A binder at this site on pyrroline-5-carboxylate reductase from Flavobacteriaceae has to cover a largely nonpolar patch, formed by helix, strand and loop residues, while accommodating the lysines and the aspartate among them. Nonpolar side chains must fill the available space without crowding it, and any polar group that becomes buried needs a partner. The binder considered here is a nanobody. All structures and binding effects described below come from computation, and none from experiment.

Target sequence: MKVLVIGAGNMGLTYAEGMSKSKLLKKKNIMVLDKSEEKLQALHKIAHFDAFDALEDCVPKADIIFVAVKPYHAEDVFKSIQALVKPQQIIISIMQV

Starting nanobody: QVQLQESGGGLVQAGGSLRLSCAASGTTSSIIIMGWYRQAPGKERELVAGIFIPGNPNYADSVKSRFTISRDNAKNTVYLQMNSLKPEDTAVYYCAALSVGPTVSEYWGQGTQVTVSS

Residues are numbered sequentially along each chain, without an antibody numbering scheme. In the starting model, the nanobody's CDR1 and CDR2 lie against target M1, L25, D63, I64 and I90. CDR3 reaches target F66, the helical residues Y15, G18 and M19, and the loop from S22 to L25, which framework residues also touch. Substitutions are always in the nanobody, and each mutant is built on and compared with the incumbent, the best design up to that point.

Changing P to T at position 54, in CDR2, is predicted to be beneficial. Both side chains rest against target I90, but the mutant gains contacts elsewhere: nanobody I53 reaches I90, F52 reaches target L25, and I33 meets target L24 as Y37 leaves it. Removing the proline ring may let the loop settle more closely on the target. T54 is carried forward.

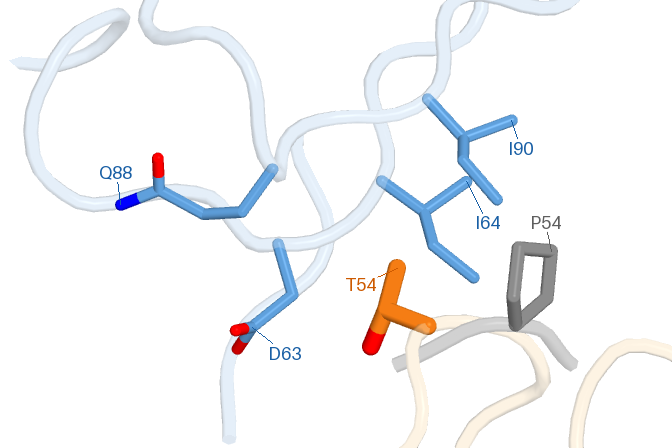
P to T at position 54 beside target D63, I64, Q88 and I90, with the old side chain gray, the new one orange and target residues blue. Only one of the repeated predictions is pictured each time, with dashes for its possible hydrogen bonds; the text counts only contacts that most of the models share.

With L to F at position 98, in CDR3, the modelled interaction gets much weaker. L98 sits against target S22 and L25, whereas the mutant cannot be placed on the target with confidence. A rigid aromatic ring is probably a poor fit for the space that leucine occupies, although there is no reliable structure to confirm this.

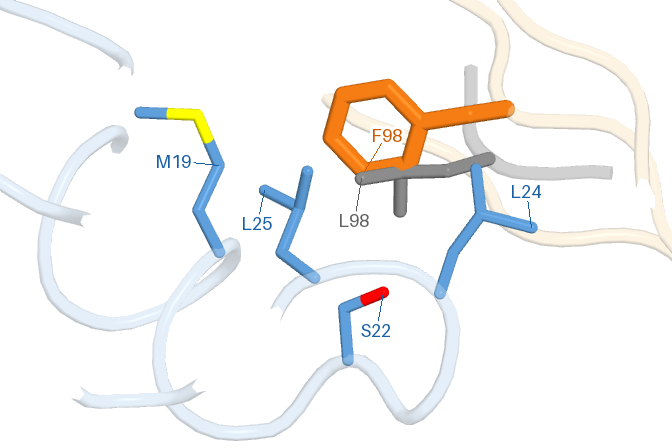
L to F at position 98, with target M19, S22, L24 and L25.

A mutant combining I to V at position 33, G to Y at position 101 and V to S at position 104 is predicted to bind far more weakly. In the incumbent, I33 touches target L24, the G101 backbone hydrogen-bonds to target Y15, and V104 covers target Y15, G18 and M19. No dependable complex emerges for the mutant. Lost nonpolar surface and a less flexible CDR3 are both plausible causes, but they cannot be separated.

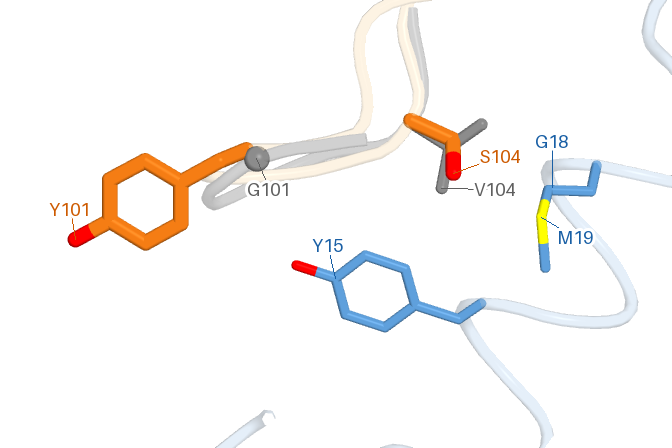
V to S at position 104 and G to Y at position 101, near target Y15, G18 and M19.

The CDR2 substitution N to T at position 56 is predicted to be neutral. Threonine preserves the hydrogen bond that asparagine makes to target D63 and adds some packing against the same residue. Either small polar side chain appears to satisfy the aspartate, and the incumbent keeps N56.

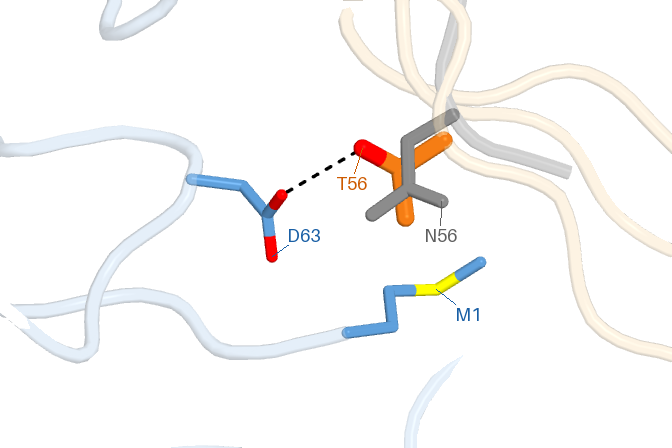
N to T at position 56, with target M1 and D63.

Together, I to L at position 33, F to W at position 52 and L to V at position 98 are predicted to be strongly deleterious. The original residues span much of the site: I33 at target L24, F52 at target M1, K2, V3, L25, D63 and I64, and L98 at target S22 and L25. The mutant has no trustworthy binding geometry. All the replacements are hydrophobic, which suggests that shape matters here, though no single one can be blamed.

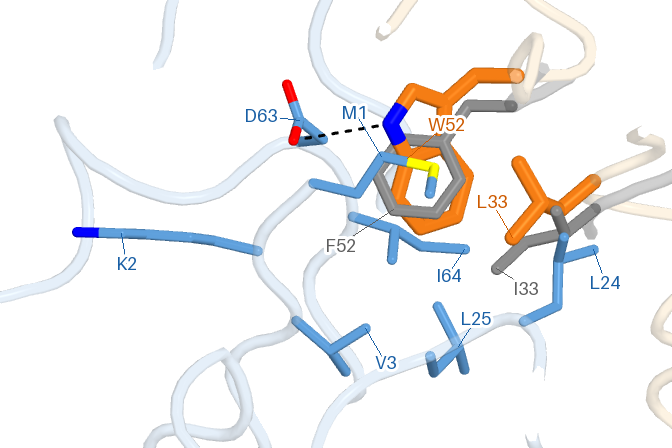
F to W at position 52 and I to L at position 33, among target M1, K2, V3, L24, L25, D63 and I64.

Replacing N with R at position 58, in CDR2, leaves the modelled interaction about the same. Arginine retains the contact with target M1 but brings its positive charge close to target K26. Meanwhile nanobody Y37 gains packing and a backbone hydrogen bond at target L24, and F52 loses target V3. These effects may offset one another, and the substitution is not kept.

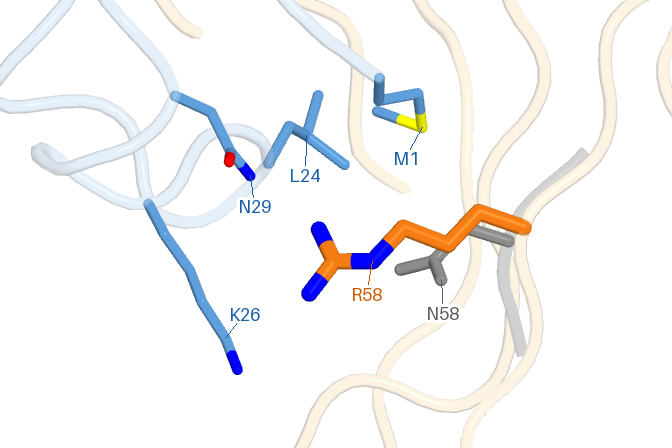
N to R at position 58, with target M1, L24, K26 and N29.

The combination of I to L at position 51, P to M at position 102 and E to V at position 106 is predicted to bind much more weakly. Position 51 loses a marginal contact with target M1, while position 102 keeps its backbone hydrogen bond to target Y15. V106 still touches target S22 but cannot reproduce the glutamate's hydrogen bonds to S22 and the K23 backbone. Nanobody L98 also loses target L25. The missing hydrogen bonds are the most visible cost, but the other substitutions may contribute.

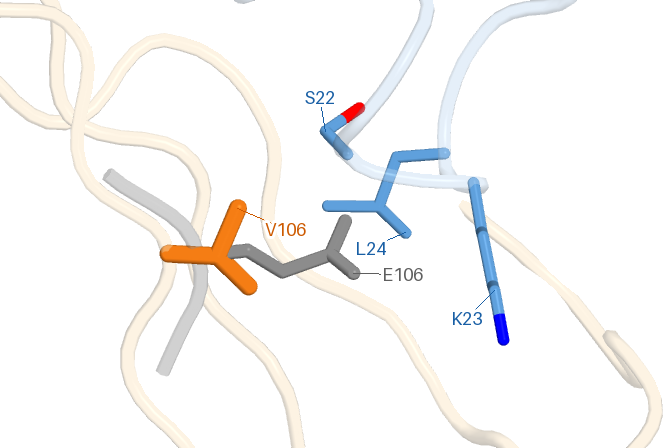
E to V at position 106, next to target S22, K23 and L24.

For G to Y at position 50, in CDR2, the modelled interaction gets weaker. Glycine only grazes target M1, whereas tyrosine lies against it, and nanobody N56 also gains contact with M1. The added contacts do not explain the result; the ring may be difficult to accommodate where there was no side chain before.

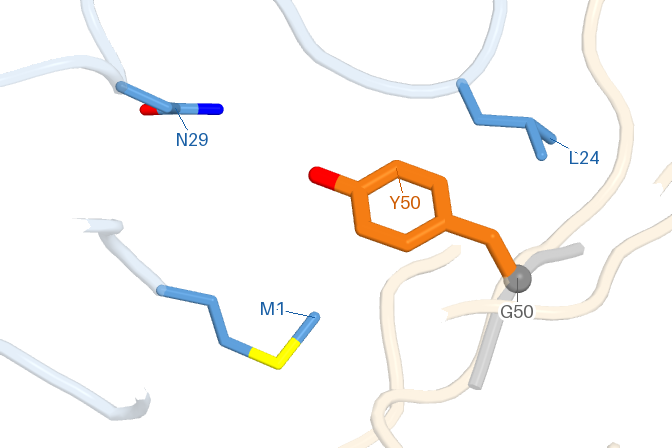
G to Y at position 50, with target M1, L24 and N29.

In CDR3, P to R at position 102 is predicted to be neutral. The backbone hydrogen bond from this position to target Y15 gives way to a glancing contact. Neither that bond nor the proline ring seems essential, but arginine offers no computed advantage and the incumbent stands.

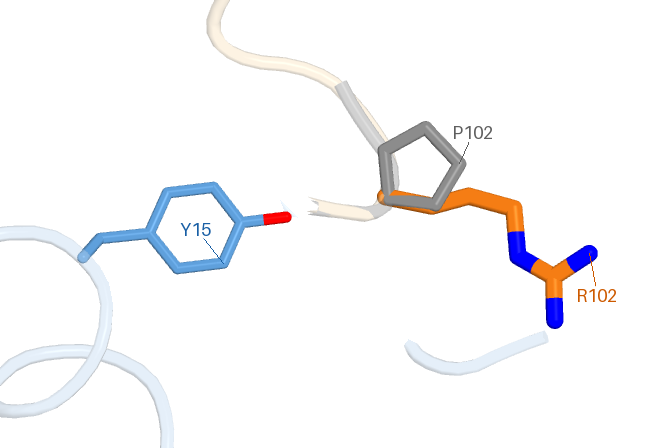
P to R at position 102, beside target Y15.

Introducing I to M at position 33, L to Q at position 98 and T to I at position 103 makes the modelled interaction far weaker. The incumbent's I33 and L98 engage target L24, S22 and L25, while T103 scarcely reaches target Y15. The mutant's placement is too uncertain for contacts to be assigned. A polar amide beside L25 could be costly, but this mutant does not isolate it.

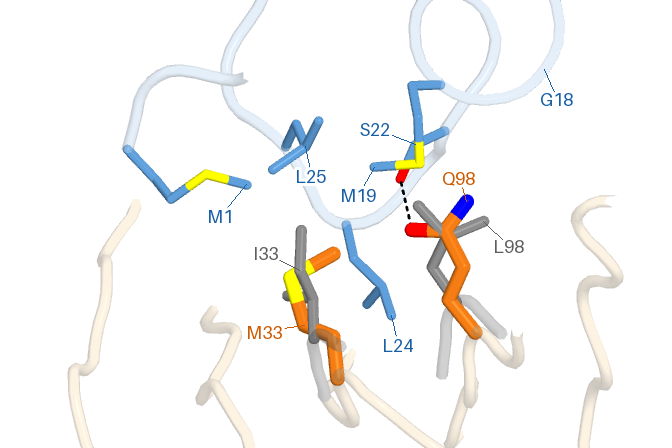
L to Q at position 98 and I to M at position 33, near target M1, M19, S22, L24 and L25.

Shortening I to A at position 53, in CDR2, has no clear effect on predicted binding. Alanine gives up most of the contact with target I90. Nanobody T54 gains contact with target D63, and E106 loses its packing against target K23. The isoleucine's contact appears dispensable, although I53 remains in the incumbent.

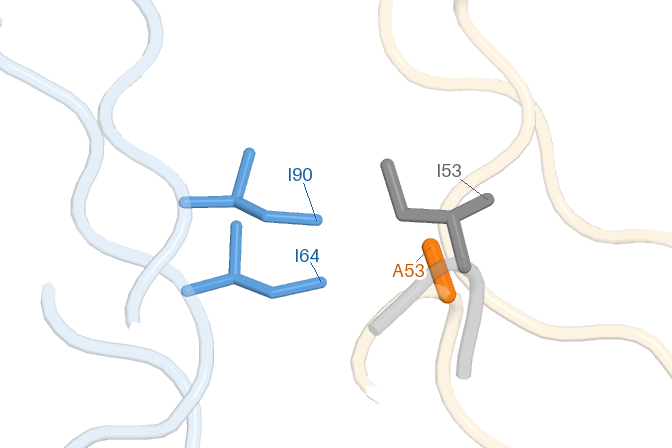
I to A at position 53, with target I64 and I90.

T to S at position 103, in CDR3, is predicted to be neutral. Both residues make only the faintest contact with target Y15, so the deleted methyl group probably has little part in the interface. The incumbent is unchanged.

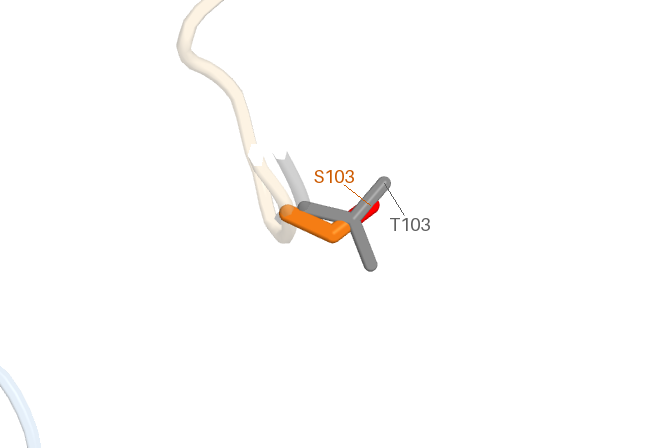
T to S at position 103, with no target residue near enough to be drawn.

The CDR1 substitution G to I at position 35 is predicted to be highly deleterious. Glycine just brushes target L24; isoleucine presses against both L24 and M1, and the nanobody shifts on the target. Nanobody I33 loses L24, and Y37 trades its packing and backbone hydrogen bond at target K23 for equivalents at L24. Although nanobody I32 gains target I92, the branched side chain seems to act as a wedge where the partners need to approach closely.

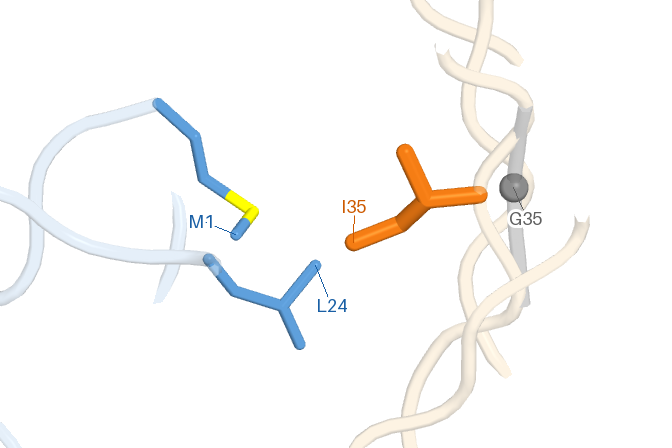
G to I at position 35, with target M1 and L24 and the old binder superposed on the new pose.

With F to M at position 52, in CDR2, the nanobody is predicted to bind more tightly. Methionine keeps the contacts with target M1, D63 and I64 and relinquishes those with K2, V3 and L25, while nanobody T54 gains contact with D63. A slimmer, flexible side chain may fit this spot with less strain than a ring, despite touching less of the target. This mutant, carrying M52 and T54, becomes the incumbent.

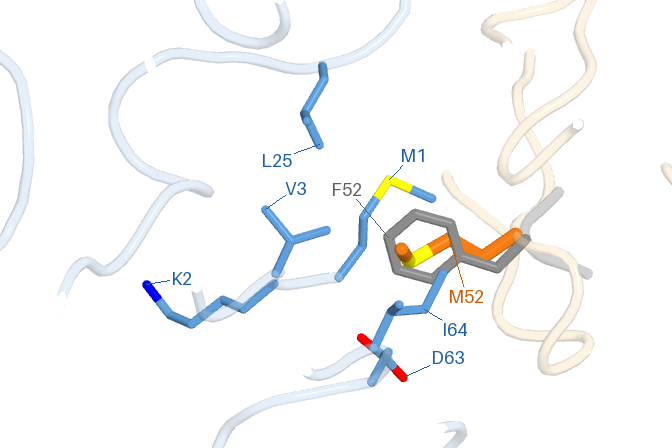
F to M at position 52, among target M1, K2, V3, L25, D63 and I64.

When V is changed to W at position 104, in CDR3, the modelled interaction gets much weaker. Tryptophan still touches target G18 and M19 and adds a hydrogen bond to the G18 backbone, but it loses valine's contact with target Y15. Because G18 has no side chain, the helix presents a shallow recess that probably suits a compact nonpolar group better than an indole.

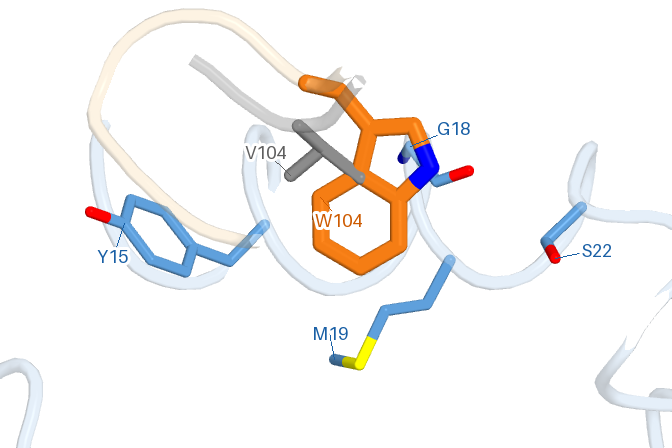
V to W at position 104, against target Y15, G18, M19 and S22.

A mutant with I to F at position 32, I to A at position 33 and P to V at position 102 is predicted to bind more weakly. F32 adds target M19 to the existing contacts with I64 and F66. However, A33 largely withdraws from target L24 and L25, and position 102 loses its backbone hydrogen bond to target Y15. That bond was lost without penalty in the R102 mutant, so the CDR1 substitutions are the likelier cause, though neither is tested alone.

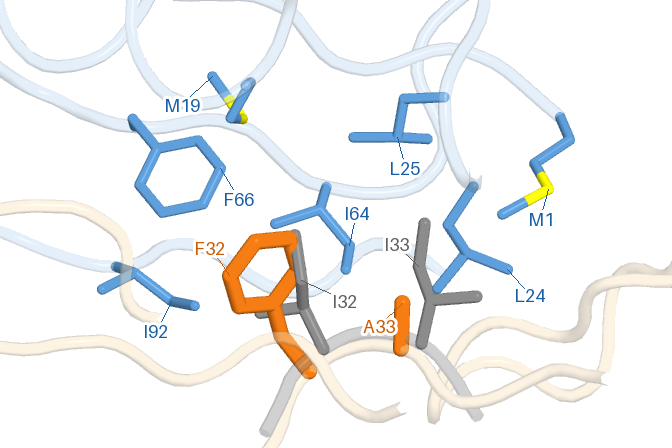
I to F at position 32 and I to A at position 33, with target M1, M19, L24, L25, I64, F66 and I92.

Combining N to T at position 56, N to R at position 58 and V to Y at position 100 is predicted to be beneficial. T56 keeps the hydrogen bond to target D63 and reaches target M1. R58 lies along target M1 and K26, despite the like charge, and hydrogen-bonds to the target K23 backbone. In CDR3, Y100 retains target Y15 and F66 and exchanges M19 for I92. Around target L24, nanobody Y37 and L47 gain contact as A96 loses it, and E106 lets go of K23. T56 and R58 were each neutral on an earlier incumbent, which points toward the tyrosine, but a joint effect is equally possible. All three are carried forward.

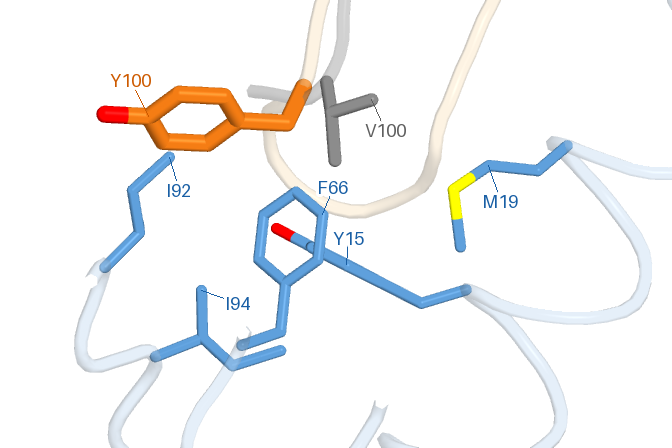
V to Y at position 100, with target Y15, M19, F66, I92 and I94.

I to N at position 51, in CDR2, is predicted to be strongly deleterious. Isoleucine hardly touches target M1 and asparagine makes no consistent contact, so direct interactions explain little. Elsewhere, nanobody I32 loses target F66, I53 loses target I64, L47 loses target L24, and R45 approaches the like charge of target K23. I51 may support the fold beneath CDR2, a role that could also be shape-sensitive given the poor result of the mutant containing L51.

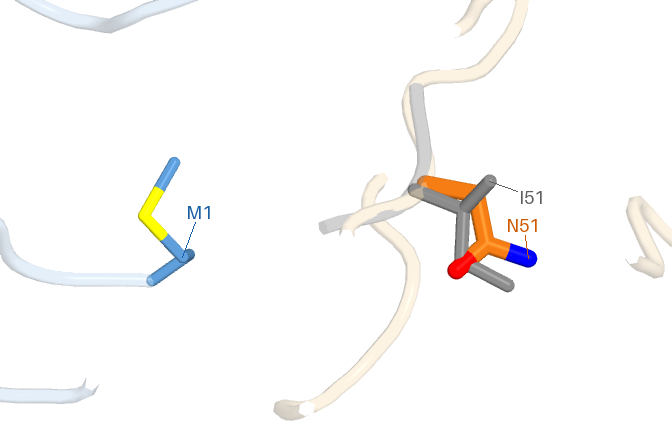
I to N at position 51, near target M1.

The best design overall therefore carries M52, T54, T56, R58 and Y100. It is predicted to bind far more tightly than the starting nanobody, and its interface is modelled with confidence.

Final nanobody: QVQLQESGGGLVQAGGSLRLSCAASGTTSSIIIMGWYRQAPGKERELVAGIMITGTPRYADSVKSRFTISRDNAKNTVYLQMNSLKPEDTAVYYCAALSYGPTVSEYWGQGTQVTVSS

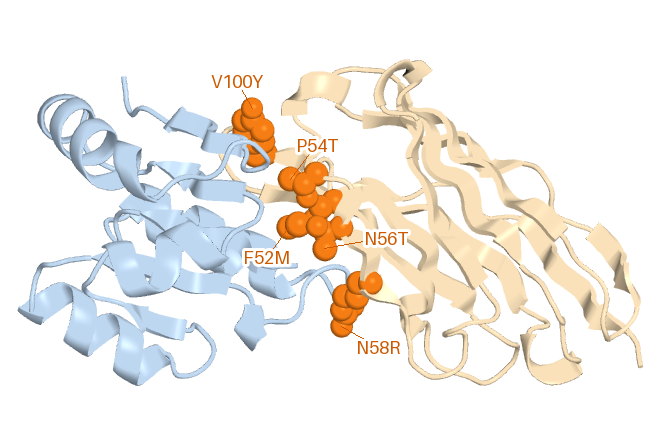
The final complex, with the target pale blue, the nanobody pale orange and side chains that differ from the start as orange spheres.

For this target, the predictions favor closely fitted nonpolar side chains bordered by hydrogen-bonding groups. On the target's strands, the preferred arrangement has nanobody I32 at I64 and F66, a flexible M52 at M1 and I64, and Y100 between Y15, F66 and I92, although the tyrosine is supported only in combination. The target helix is best met by a compact V104, with the G101 backbone bonding to Y15. Nanobody I33 and L98 suit the loop from target S22 to L25, where Y37, R58 and E106 supply hydrogen bonds. Small polar side chains at nanobody positions 54 and 56 complement target D63, while positions 53, 102 and 103 tolerate the individual substitutions tried.

The predictions disfavor bulk in place of nanobody G35 or G50, aromatic rings at positions 98 and 104, and a polar residue at position 51. Every mutant altering I33 or E106 also has weaker predicted binding, though always alongside other substitutions. Across the site, fit appears to count for more in the models than added contact.